# Shaping a minibinder against carbon monoxide dehydrogenase

The target is carbon monoxide dehydrogenase from Chloroflexota, possibly a single domain of it: MRFEGTTDIAAPRERVWAFLTDPVAVSSCGPDVQRVDVLDPEHFKVVARAGVGPIRATFAFDVHFVELHPPTHGVIRARGQAPGSAVEMTNTLELADQGPAQTSVRWTSDVVVNGTIASVGARLMQGAADKITKQVFACIKSKLEATPATAAASSDGSGAT

The starting design is a 64-residue minibinder: SEADRLSAAELERLHRRFQRLYVRIRDALEELGGEEGDRGIARLDRVAAVVNDRAQYELTLAEQ

Predicted complex (target, then binder):
Amino acid sequence: MRFEGTTDIAAPRERVWAFLTDPVAVSSCGPDVQRVDVLDPEHFKVVARAGVGPIRATFAFDVHFVELHPPTHGVIRARGQAPGSAVEMTNTLELADQGPAQTSVRWTSDVVVNGTIASVGARLMQGAADKITKQVFACIKSKLEATPATAAASSDGSGAT
Amino acid sequence: SEADRLSAAELERLHRRFQRLYVRIRDALEELGGEEGDRGIARLDRVAAVVNDRAQYELTLAEQ
């Protein structure tokens, strides 16, 4: 399954990048996240409960920042395991500066689901994955926009970069 | 006893069959539509949540 979209965020690109590459911050927007363990700057584990309506499982994800080109491009790979089910995801992020305190995030997500949870079929799985992805990016947007850049407005270095 | 327990593989097969049945019933209720279809899906989802939670718990035990 492949999903894509664009999310416009009223925040500086560097703040958006820092949020998207902070394991704790980005995981706070995951579905029913129960635990986050940061192992090193490029590897963290997330325990989250997800699925298709009532057909849900608790997944232990291994998440890697596979490619990071700050502040514009990132590739994130996640492998999740639950009893009888597995999920593999590859997410690509492209951040474009749209002006002071405005960023456009183009994202793609390639998702492979195997095991018992995949038995609900492609139609319902696509609907659930799309909903989760949109909720995650809506949460990211909301959290970034809830923190005003008032402290950053006192910085005089913004014109140089 | 342990002799009466299903293996992880048996539990996975039963869980897959339950999920396929859930989808068939849900599709029929979607086709019914309206408030009756919506109420039916809400009831189905409540029952399916209980079944799913128990199946996940049993699978966890069997895979230890």
């Amino acid at each position: 399954m492949r999903f894509e979209g664009t999310t416009d965020i009223a925040a500086p690109r560097e703040r958006v990048w820092a949020f998207l590459t902070d394991p704790v911050a980005v995981s706070s927007c995951g579905p029913d996240v129960q635990r986050v363990d940061v192992l090193d700057p490029e590897h963290f584990k997330v325990v989250a409960r997800a699925g298709v309506g009532p057909i849900r499982a608790t997944f232990a994800f291994d998440v890697h920042f596979v490619e990071l080109h700050p502040p514009t491009h990132g590739v994130i790979r996640a492998r999740g395991q639950a009893p009888g089910s597995a999920v593999e995801m590859t997410n690509t992020l492209e951040l474009a500066d749209q002006g002071p305190a405005q960023t456009s995030v183009r994202w793609t997500s390639d998702v492979v689901v195997n095991g018992t949870i995949a038995s609900v079929g492609a139609r319902l799985m696509q609907g659930a994955a799309d909903k989760i992805t949109k909720q995650v990016f809506a949460c990211i947007k909301s959290k970034l926009e809830a923190t005003p850049a008032t402290a950053a407005a006192s910085s005089d270095g913004s014109g140089a970069t | 006893s342990e002799a009466d327990r299903l293996s992880a593989a048996e539990l996975e097969r039963l869980h897959r069959r339950f999920q396929r049945l859930y989808v068939r019933i849900r599709d029929a209720l979607e086709e019914l539509g309206g408030e009756e279809g919506d109420r039916g899906i809400a009831r189905l989802d409540r029952v399916a949540a209980v079944v799913n939670d128990r199946a996940q718990y049993e699978l966890t035990l069997a895979e230890q």

The site has a helical face (target Thr116, Ser119, Val120, Arg123 and Leu124), a strand region (target Arg49 and Pro54 through Ala57) and a loop (target Pro83 and Gly84). The binder's first helix lies mainly against the helical face, while its second follows the strand toward the loop. Residues belong to the binder unless marked as the target's.

All structures here are modeled, and every verdict on binding is a prediction drawn from them, not a measurement.

## The central contacts and the loop

Q: What happens with glutamate in place of Gln19 and tryptophan in place of Asp53?

A: The variant scores below the starting design. Gln19 originally rests against target Ile55, Ser119 and Val120 and hydrogen-bonds to the backbone of target Thr116, while Asp53 forms a salt bridge with target Arg49. The variant cannot be placed reliably. Burying a charge or losing the bridge could be responsible.

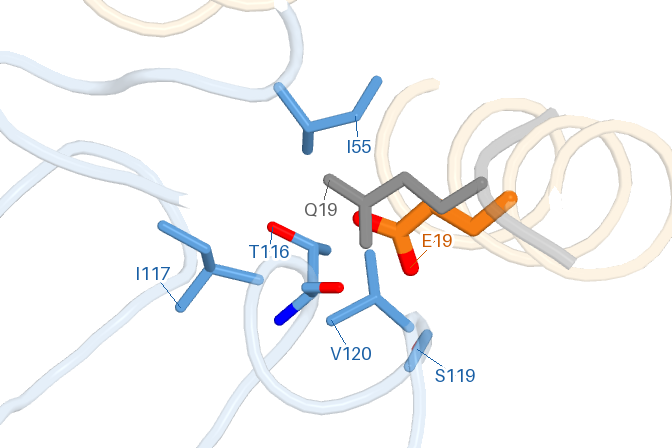
Glutamate in place of Gln19, overlaid on the earlier pose near target Ile55, Thr116 and Val120, with the old side chain gray, the new one orange and target residues blue. Here and below, any dashes link polar atoms that lie close in one sampled model; the description keeps to bonds found in a majority of the models.

Q: How does phenylalanine in place of Leu59 fare?

A: It gives a poorer predicted binder than the start. Leu59 sits against target Pro83, and with phenylalanine the binding arrangement becomes uncertain. Both side chains are nonpolar, so hydrophobicity alone seems insufficient here.

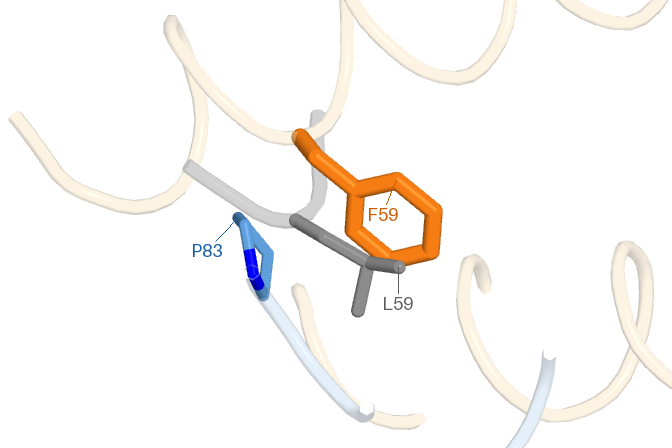
Phenylalanine in place of Leu59, beside target Pro83.

Q: What about threonine in place of Glu12?

A: This step scores level with the start and is not kept. Glu12 touches target Gly84 and Thr116, whereas the shorter threonine reaches only the latter. The charge and the glycine contact both appear dispensable.

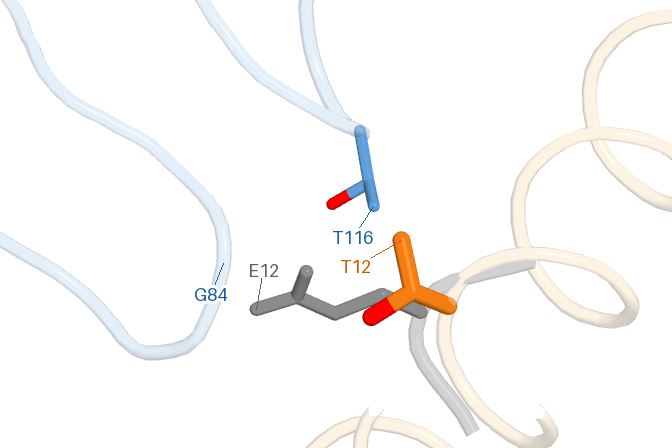
Threonine in place of Glu12, with target Gly84 and Thr116.

## Along the strand and its neighbors

Q: What follows from serine in place of Asn52 and valine in place of Leu59?

A: The pair scores below the start. Asn52 lies against target Ile55 and hydrogen-bonds to the backbone of target Arg56, while Leu59 meets target Pro83. Shorter side chains may fail to reach these partners, but there is no dependable model of the variant to confirm it.

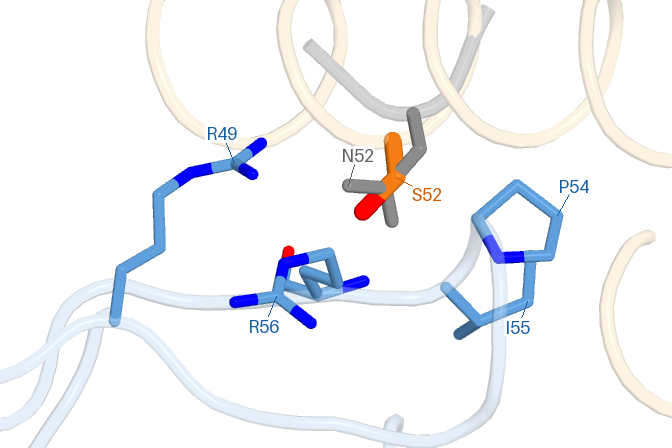
Serine in place of Asn52, overlaid on the earlier pose near target Pro54, Ile55 and Arg56.

Q: And tyrosine in place of Asn52, on its own?

A: This is a poorer predicted binder than the start, with no clear position on the target. Asparagine's compact amide can both donate and accept hydrogen bonds, which suits an exposed backbone. Tyrosine probably cannot reproduce that geometry at target Arg56.

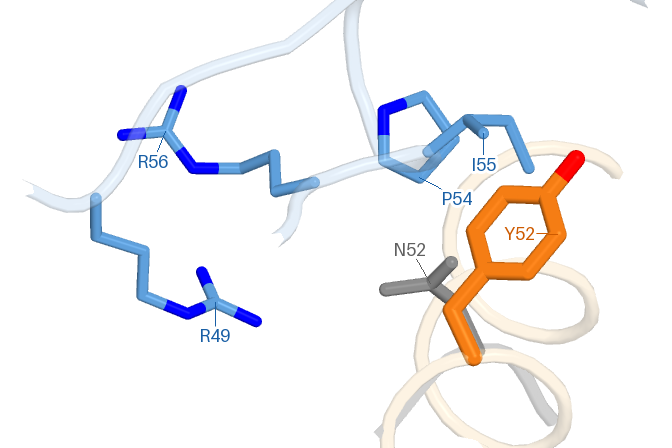
Tyrosine in place of Asn52, overlaid on the earlier pose near target Pro54, Ile55 and Arg56.

Q: What comes of tyrosine in place of Arg26 and glutamate in place of Leu59?

A: The result scores below the start, and its placement is unreliable. Arg26 has no consistent target contact in the starting design, whereas Leu59 covers target Pro83. A carboxylate may suit that nonpolar ring poorly, though the two effects cannot be separated.

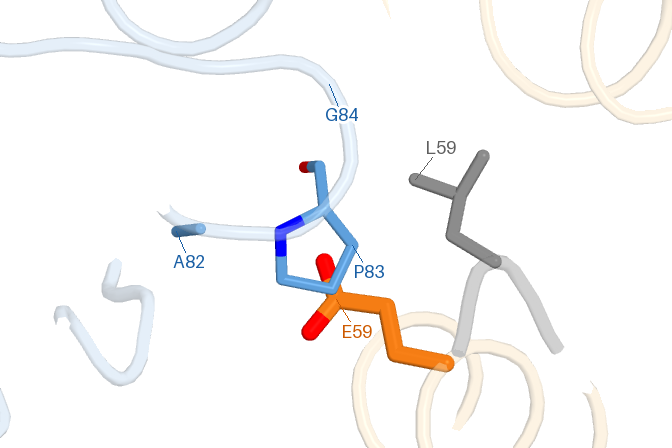
Glutamate in place of Leu59, overlaid on the earlier pose near target Ala82, Pro83 and Gly84.

Q: How does the design respond to valine in place of Ala48 and leucine in place of Ala55?

A: It becomes a better predicted binder, and both substitutions are carried forward. Ala48 touches only target Pro54, while valine also reaches target Ile55. Binder position 55 has no lasting target contact before or after. Fuller nonpolar packing is a plausible cause, although leucine may help indirectly. The gain comes despite Gln19 losing its hydrogen bond to target Thr116 and its contact with target Ser119.

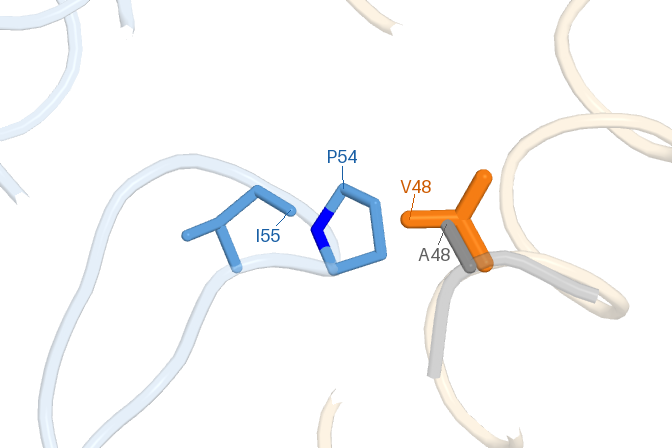
Valine in place of Ala48, with target Pro54 and Ile55.

Q: What does isoleucine in place of Val47 do?

A: It scores about the same as the best design so far and is left behind. Neither side chain steadily engages the target, so the extra carbon presumably adds nothing to the interface.

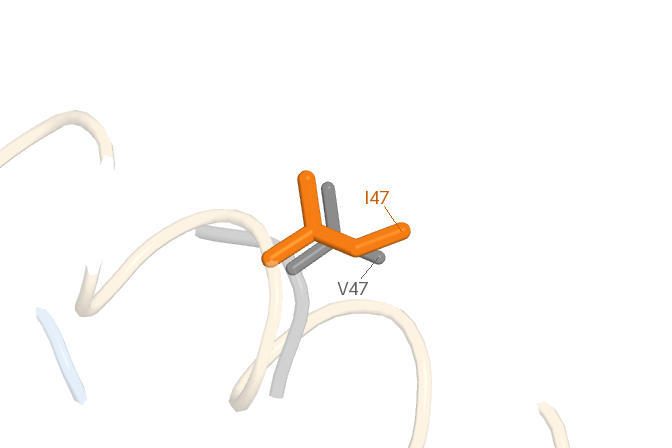
Isoleucine in place of Val47, with no target residue close enough to draw.

## The helical face and the loop

Q: What happens with methionine in place of both His15 and Glu63?

A: The variant scores far above the best design so far, and both substitutions stay. His15 only grazes target Thr116 at this stage, whereas methionine settles against it. Met63 keeps the contact with target Pro83 but gives up glutamate's hydrogen bond to the backbone of target Gly84. Flexible nonpolar chains may cover these surfaces at a lower cost in shedding water, though neither substitution can be credited alone.

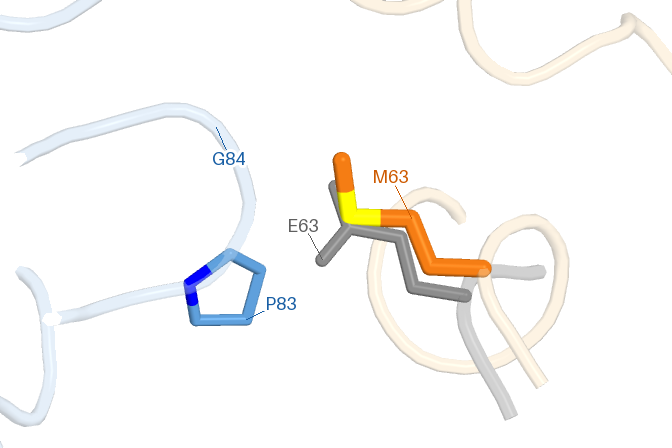
Methionine in place of Glu63, with target Pro83 and Gly84.

Q: How do serine in place of Arg16 and phenylalanine in place of Val23 fare?

A: They make a far poorer predicted binder than the best design so far. Arg16 lies along target Thr116 and Ser119, which serine only brushes. Phenylalanine retains valine's contacts with target Val120 and Leu124 and adds target Val52 and Ile55. Touching more residues is no guarantee: the ring may crowd the interface, or the loss of arginine's reach may outweigh any benefit.

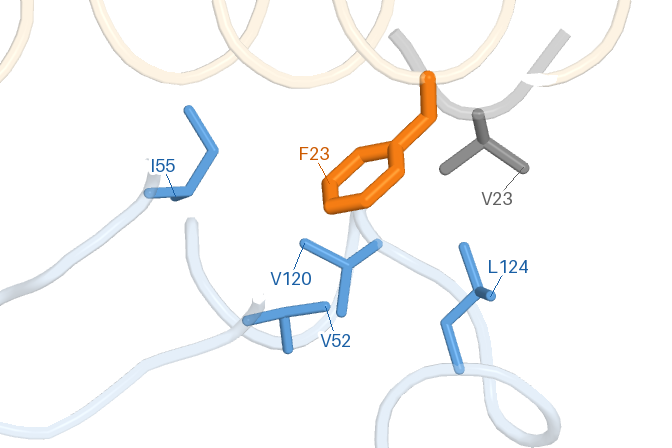
Phenylalanine in place of Val23, among target Val52, Ile55, Val120 and Leu124.

Q: What about lysine in place of Arg20 and valine in place of Leu59?

A: This step scores far below the best design so far. The contacts do not explain it: lysine meets target Ser119 more fully than arginine does, valine still touches target Pro83, and Glu12 gains contact with target Gly84. Val59 also appears in an earlier losing pair, but is never tested alone.

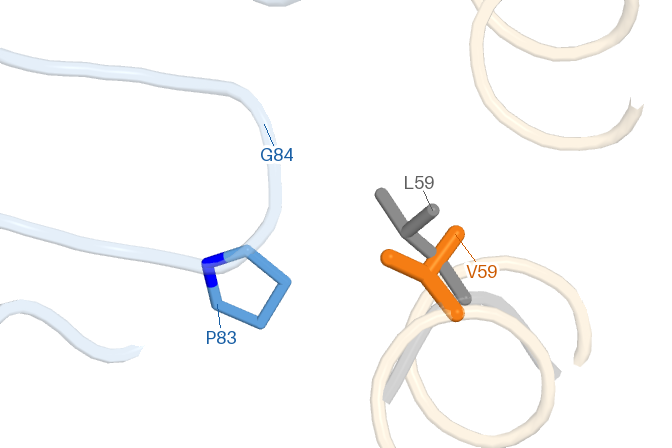
Valine in place of Leu59, with target Pro83 and Gly84.

Q: What results from glutamine in place of Asp27 and methionine in place of Thr60?

A: Predicted binding is essentially unchanged, so the best design so far stands. Glutamine loses the salt bridge to target Arg123, while methionine turns a glancing touch on target Pro83 into packing. Arg26 also no longer sits near the like charge of target Arg123. These effects may cancel, or each may be small.

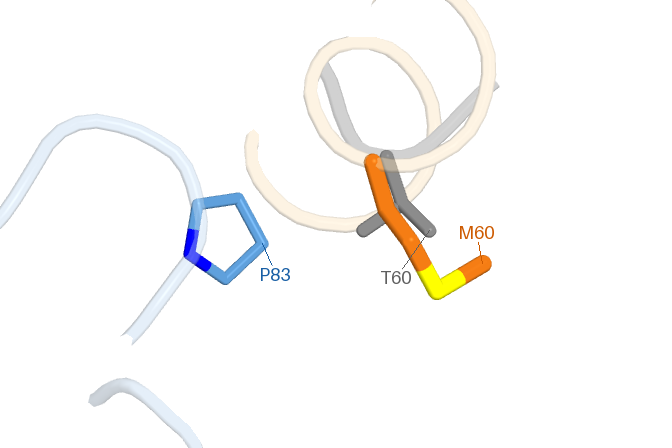
Methionine in place of Thr60, beside target Pro83.

## Around the target's prolines

Q: What does aspartate in place of Ala49 do?

A: It scores far below the best design so far. Alanine skims target Pro54, whereas aspartate forms a salt bridge with target Arg56, and the binder shifts. The first helix gains contacts around target Gly53 to Ile55, but Arg16 loses target Thr116, Tyr22 loses target Ile55 and Val23 loses target Val120. The new bridge seems to pull the binder out of a more favorable fit.

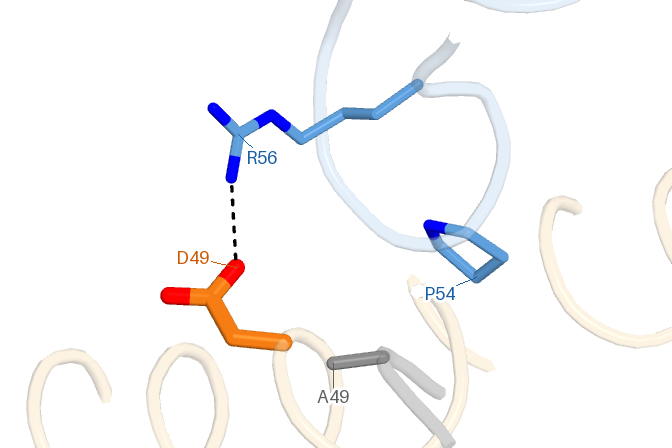
Aspartate in place of Ala49, with target Pro54 and Arg56.

Q: And valine in place of Glu12, together with arginine in place of Asp45?

A: The variant is a far poorer predicted binder than the best design so far and has no trustworthy docked structure. Beforehand, Glu12 meets target Thr116 and Asp45 meets target Pro54. Arginine might be repelled by the strand region's positive charges, or valine might weaken the first helix. The cause remains open.

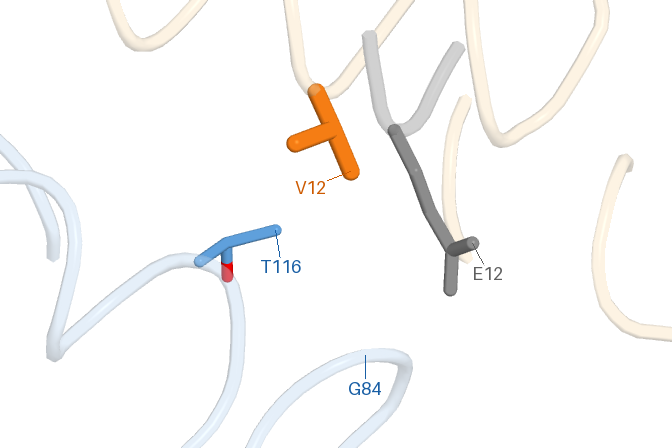
Valine in place of Glu12, with target Gly84 and Thr116.

Q: How does leucine in place of Met63 compare?

A: It scores on a par with the best design so far, and methionine remains. Both rest on target Pro83, suggesting that this position needs nonpolar coverage more than anything unique to methionine.

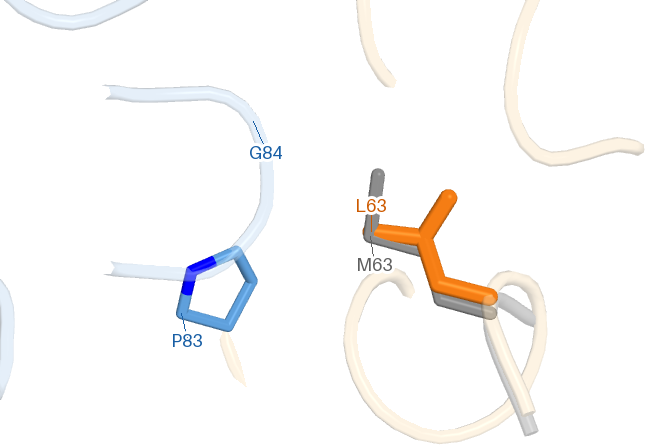
Leucine in place of Met63, with target Pro83 and Gly84.

## From the helical face across to the strand

Q: What happens with isoleucine in place of Gln19?

A: It scores above the best design so far and is carried forward. Gln19, already without its backbone hydrogen bond, lies against target Ile55 and Val120. Isoleucine keeps those contacts and regains target Ser119. A hydrocarbon probably suits this largely nonpolar patch better than an amide, which also fits the earlier decline of the pair containing Glu19.

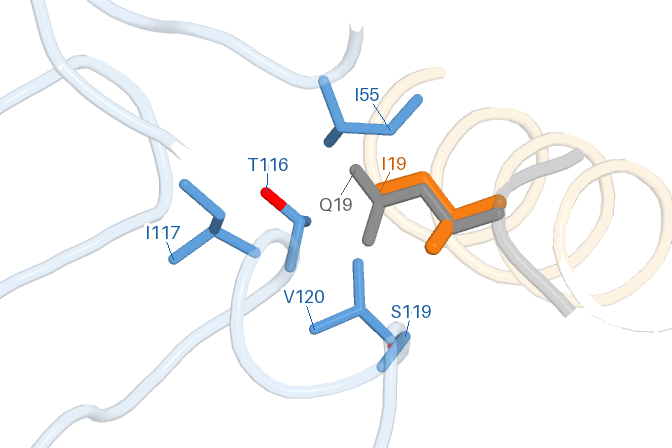
Isoleucine in place of Gln19, near target Ile55, Ser119 and Val120.

Q: What comes of alanine in place of Asp27 and histidine in place of Leu59?

A: The pair scores about even with the best design so far and is not adopted. The salt bridge to target Arg123 disappears, while histidine touches both target Pro83 and Gly84. Elsewhere, Gln56 gains target Pro83, Arg26 leaves target Arg123 and Leu124, and Asn52 loses a backbone hydrogen bond to target Pro54. Broader loop contact and reduced repulsion may offset the losses.

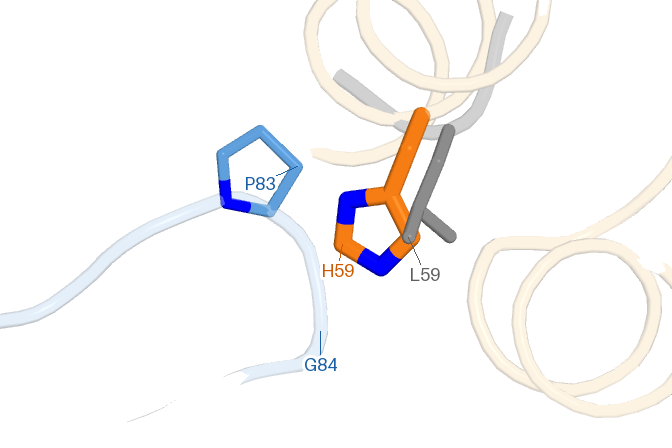
Histidine in place of Leu59, with target Pro83 and Gly84.

Q: How does glutamate in place of Val48 fare?

A: It scores far below the best design so far, and the binder's position becomes uncertain. Valine sits against target Pro54. Glutamate there would probably trade its surrounding water for a ring that offers no compensating charge.

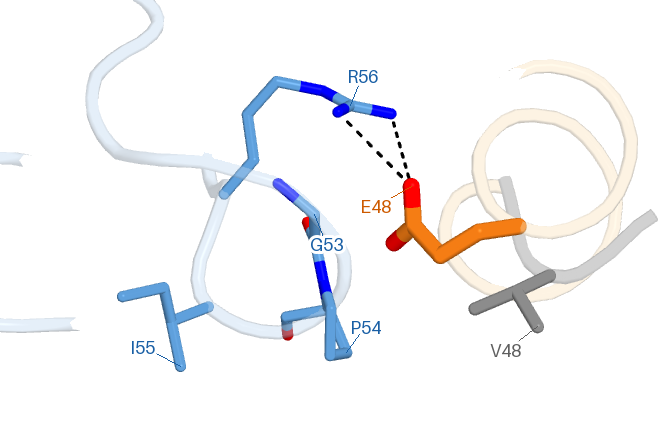
Glutamate in place of Val48, near target Gly53, Pro54, Ile55 and Arg56.

Q: What about threonine in place of Val48 and leucine in place of Asn52?

A: Together they give a poorer predicted binder than the best design so far. Threonine still meets target Pro54 and leucine still meets target Ile55, but asparagine's hydrogen bonds to the backbone of target Pro54 and Arg56 are gone. That loss is a likely cause, since every variant replacing Asn52 declines, though threonine's polarity may contribute.

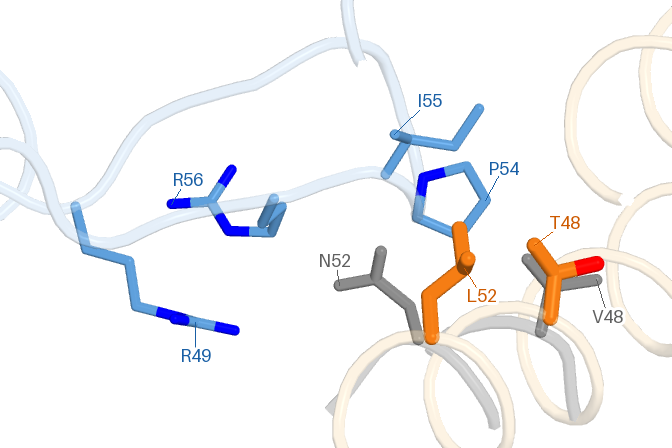
Leucine in place of Asn52 and threonine in place of Val48, near target Pro54, Ile55 and Arg56.

## The whole interface

The best design overall is: SEADRLSAAELERLMRRFIRLYVRIRDALEELGGEEGDRGIARLDRVVAVVNDRLQYELTLAMQ

It carries Met15, Ile19, Val48, Leu55 and Met63, and is a far better predicted binder than the start, with a confidently modeled interface.

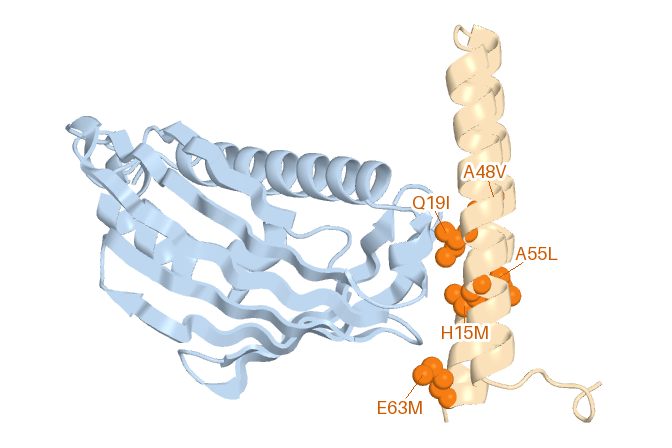
The final complex, with the target pale blue, the binder pale orange and side chains that differ from the start as orange spheres.

On the first helix, the predictions favor nonpolar coverage. Ile19, the only gain traced to a single substitution, spans target Ile55 and Val120. Around it, Tyr22 covers target Pro54 and Ile55, Val23 meets target Val120 and Leu124, and the long chains of Met15 and Arg16 reach target Thr116.

On the second helix, they favor a compact nonpolar residue at 48 against target Pro54, asparagine at 52 to bond with the target's backbone, and methionine or leucine at 63 against target Pro83. Leucine suits position 59, with histidine tolerated in one pairing.

Asp53 pairs with target Arg49, and Asp27 and Glu30 with target Arg123, although paired substitutions that remove Asp27 carry little predicted cost. The predictions argue against acidic residues at 48 or 49, phenylalanine at 59 and replacing Asn52. They also caution against any new salt bridge that displaces existing nonpolar packing.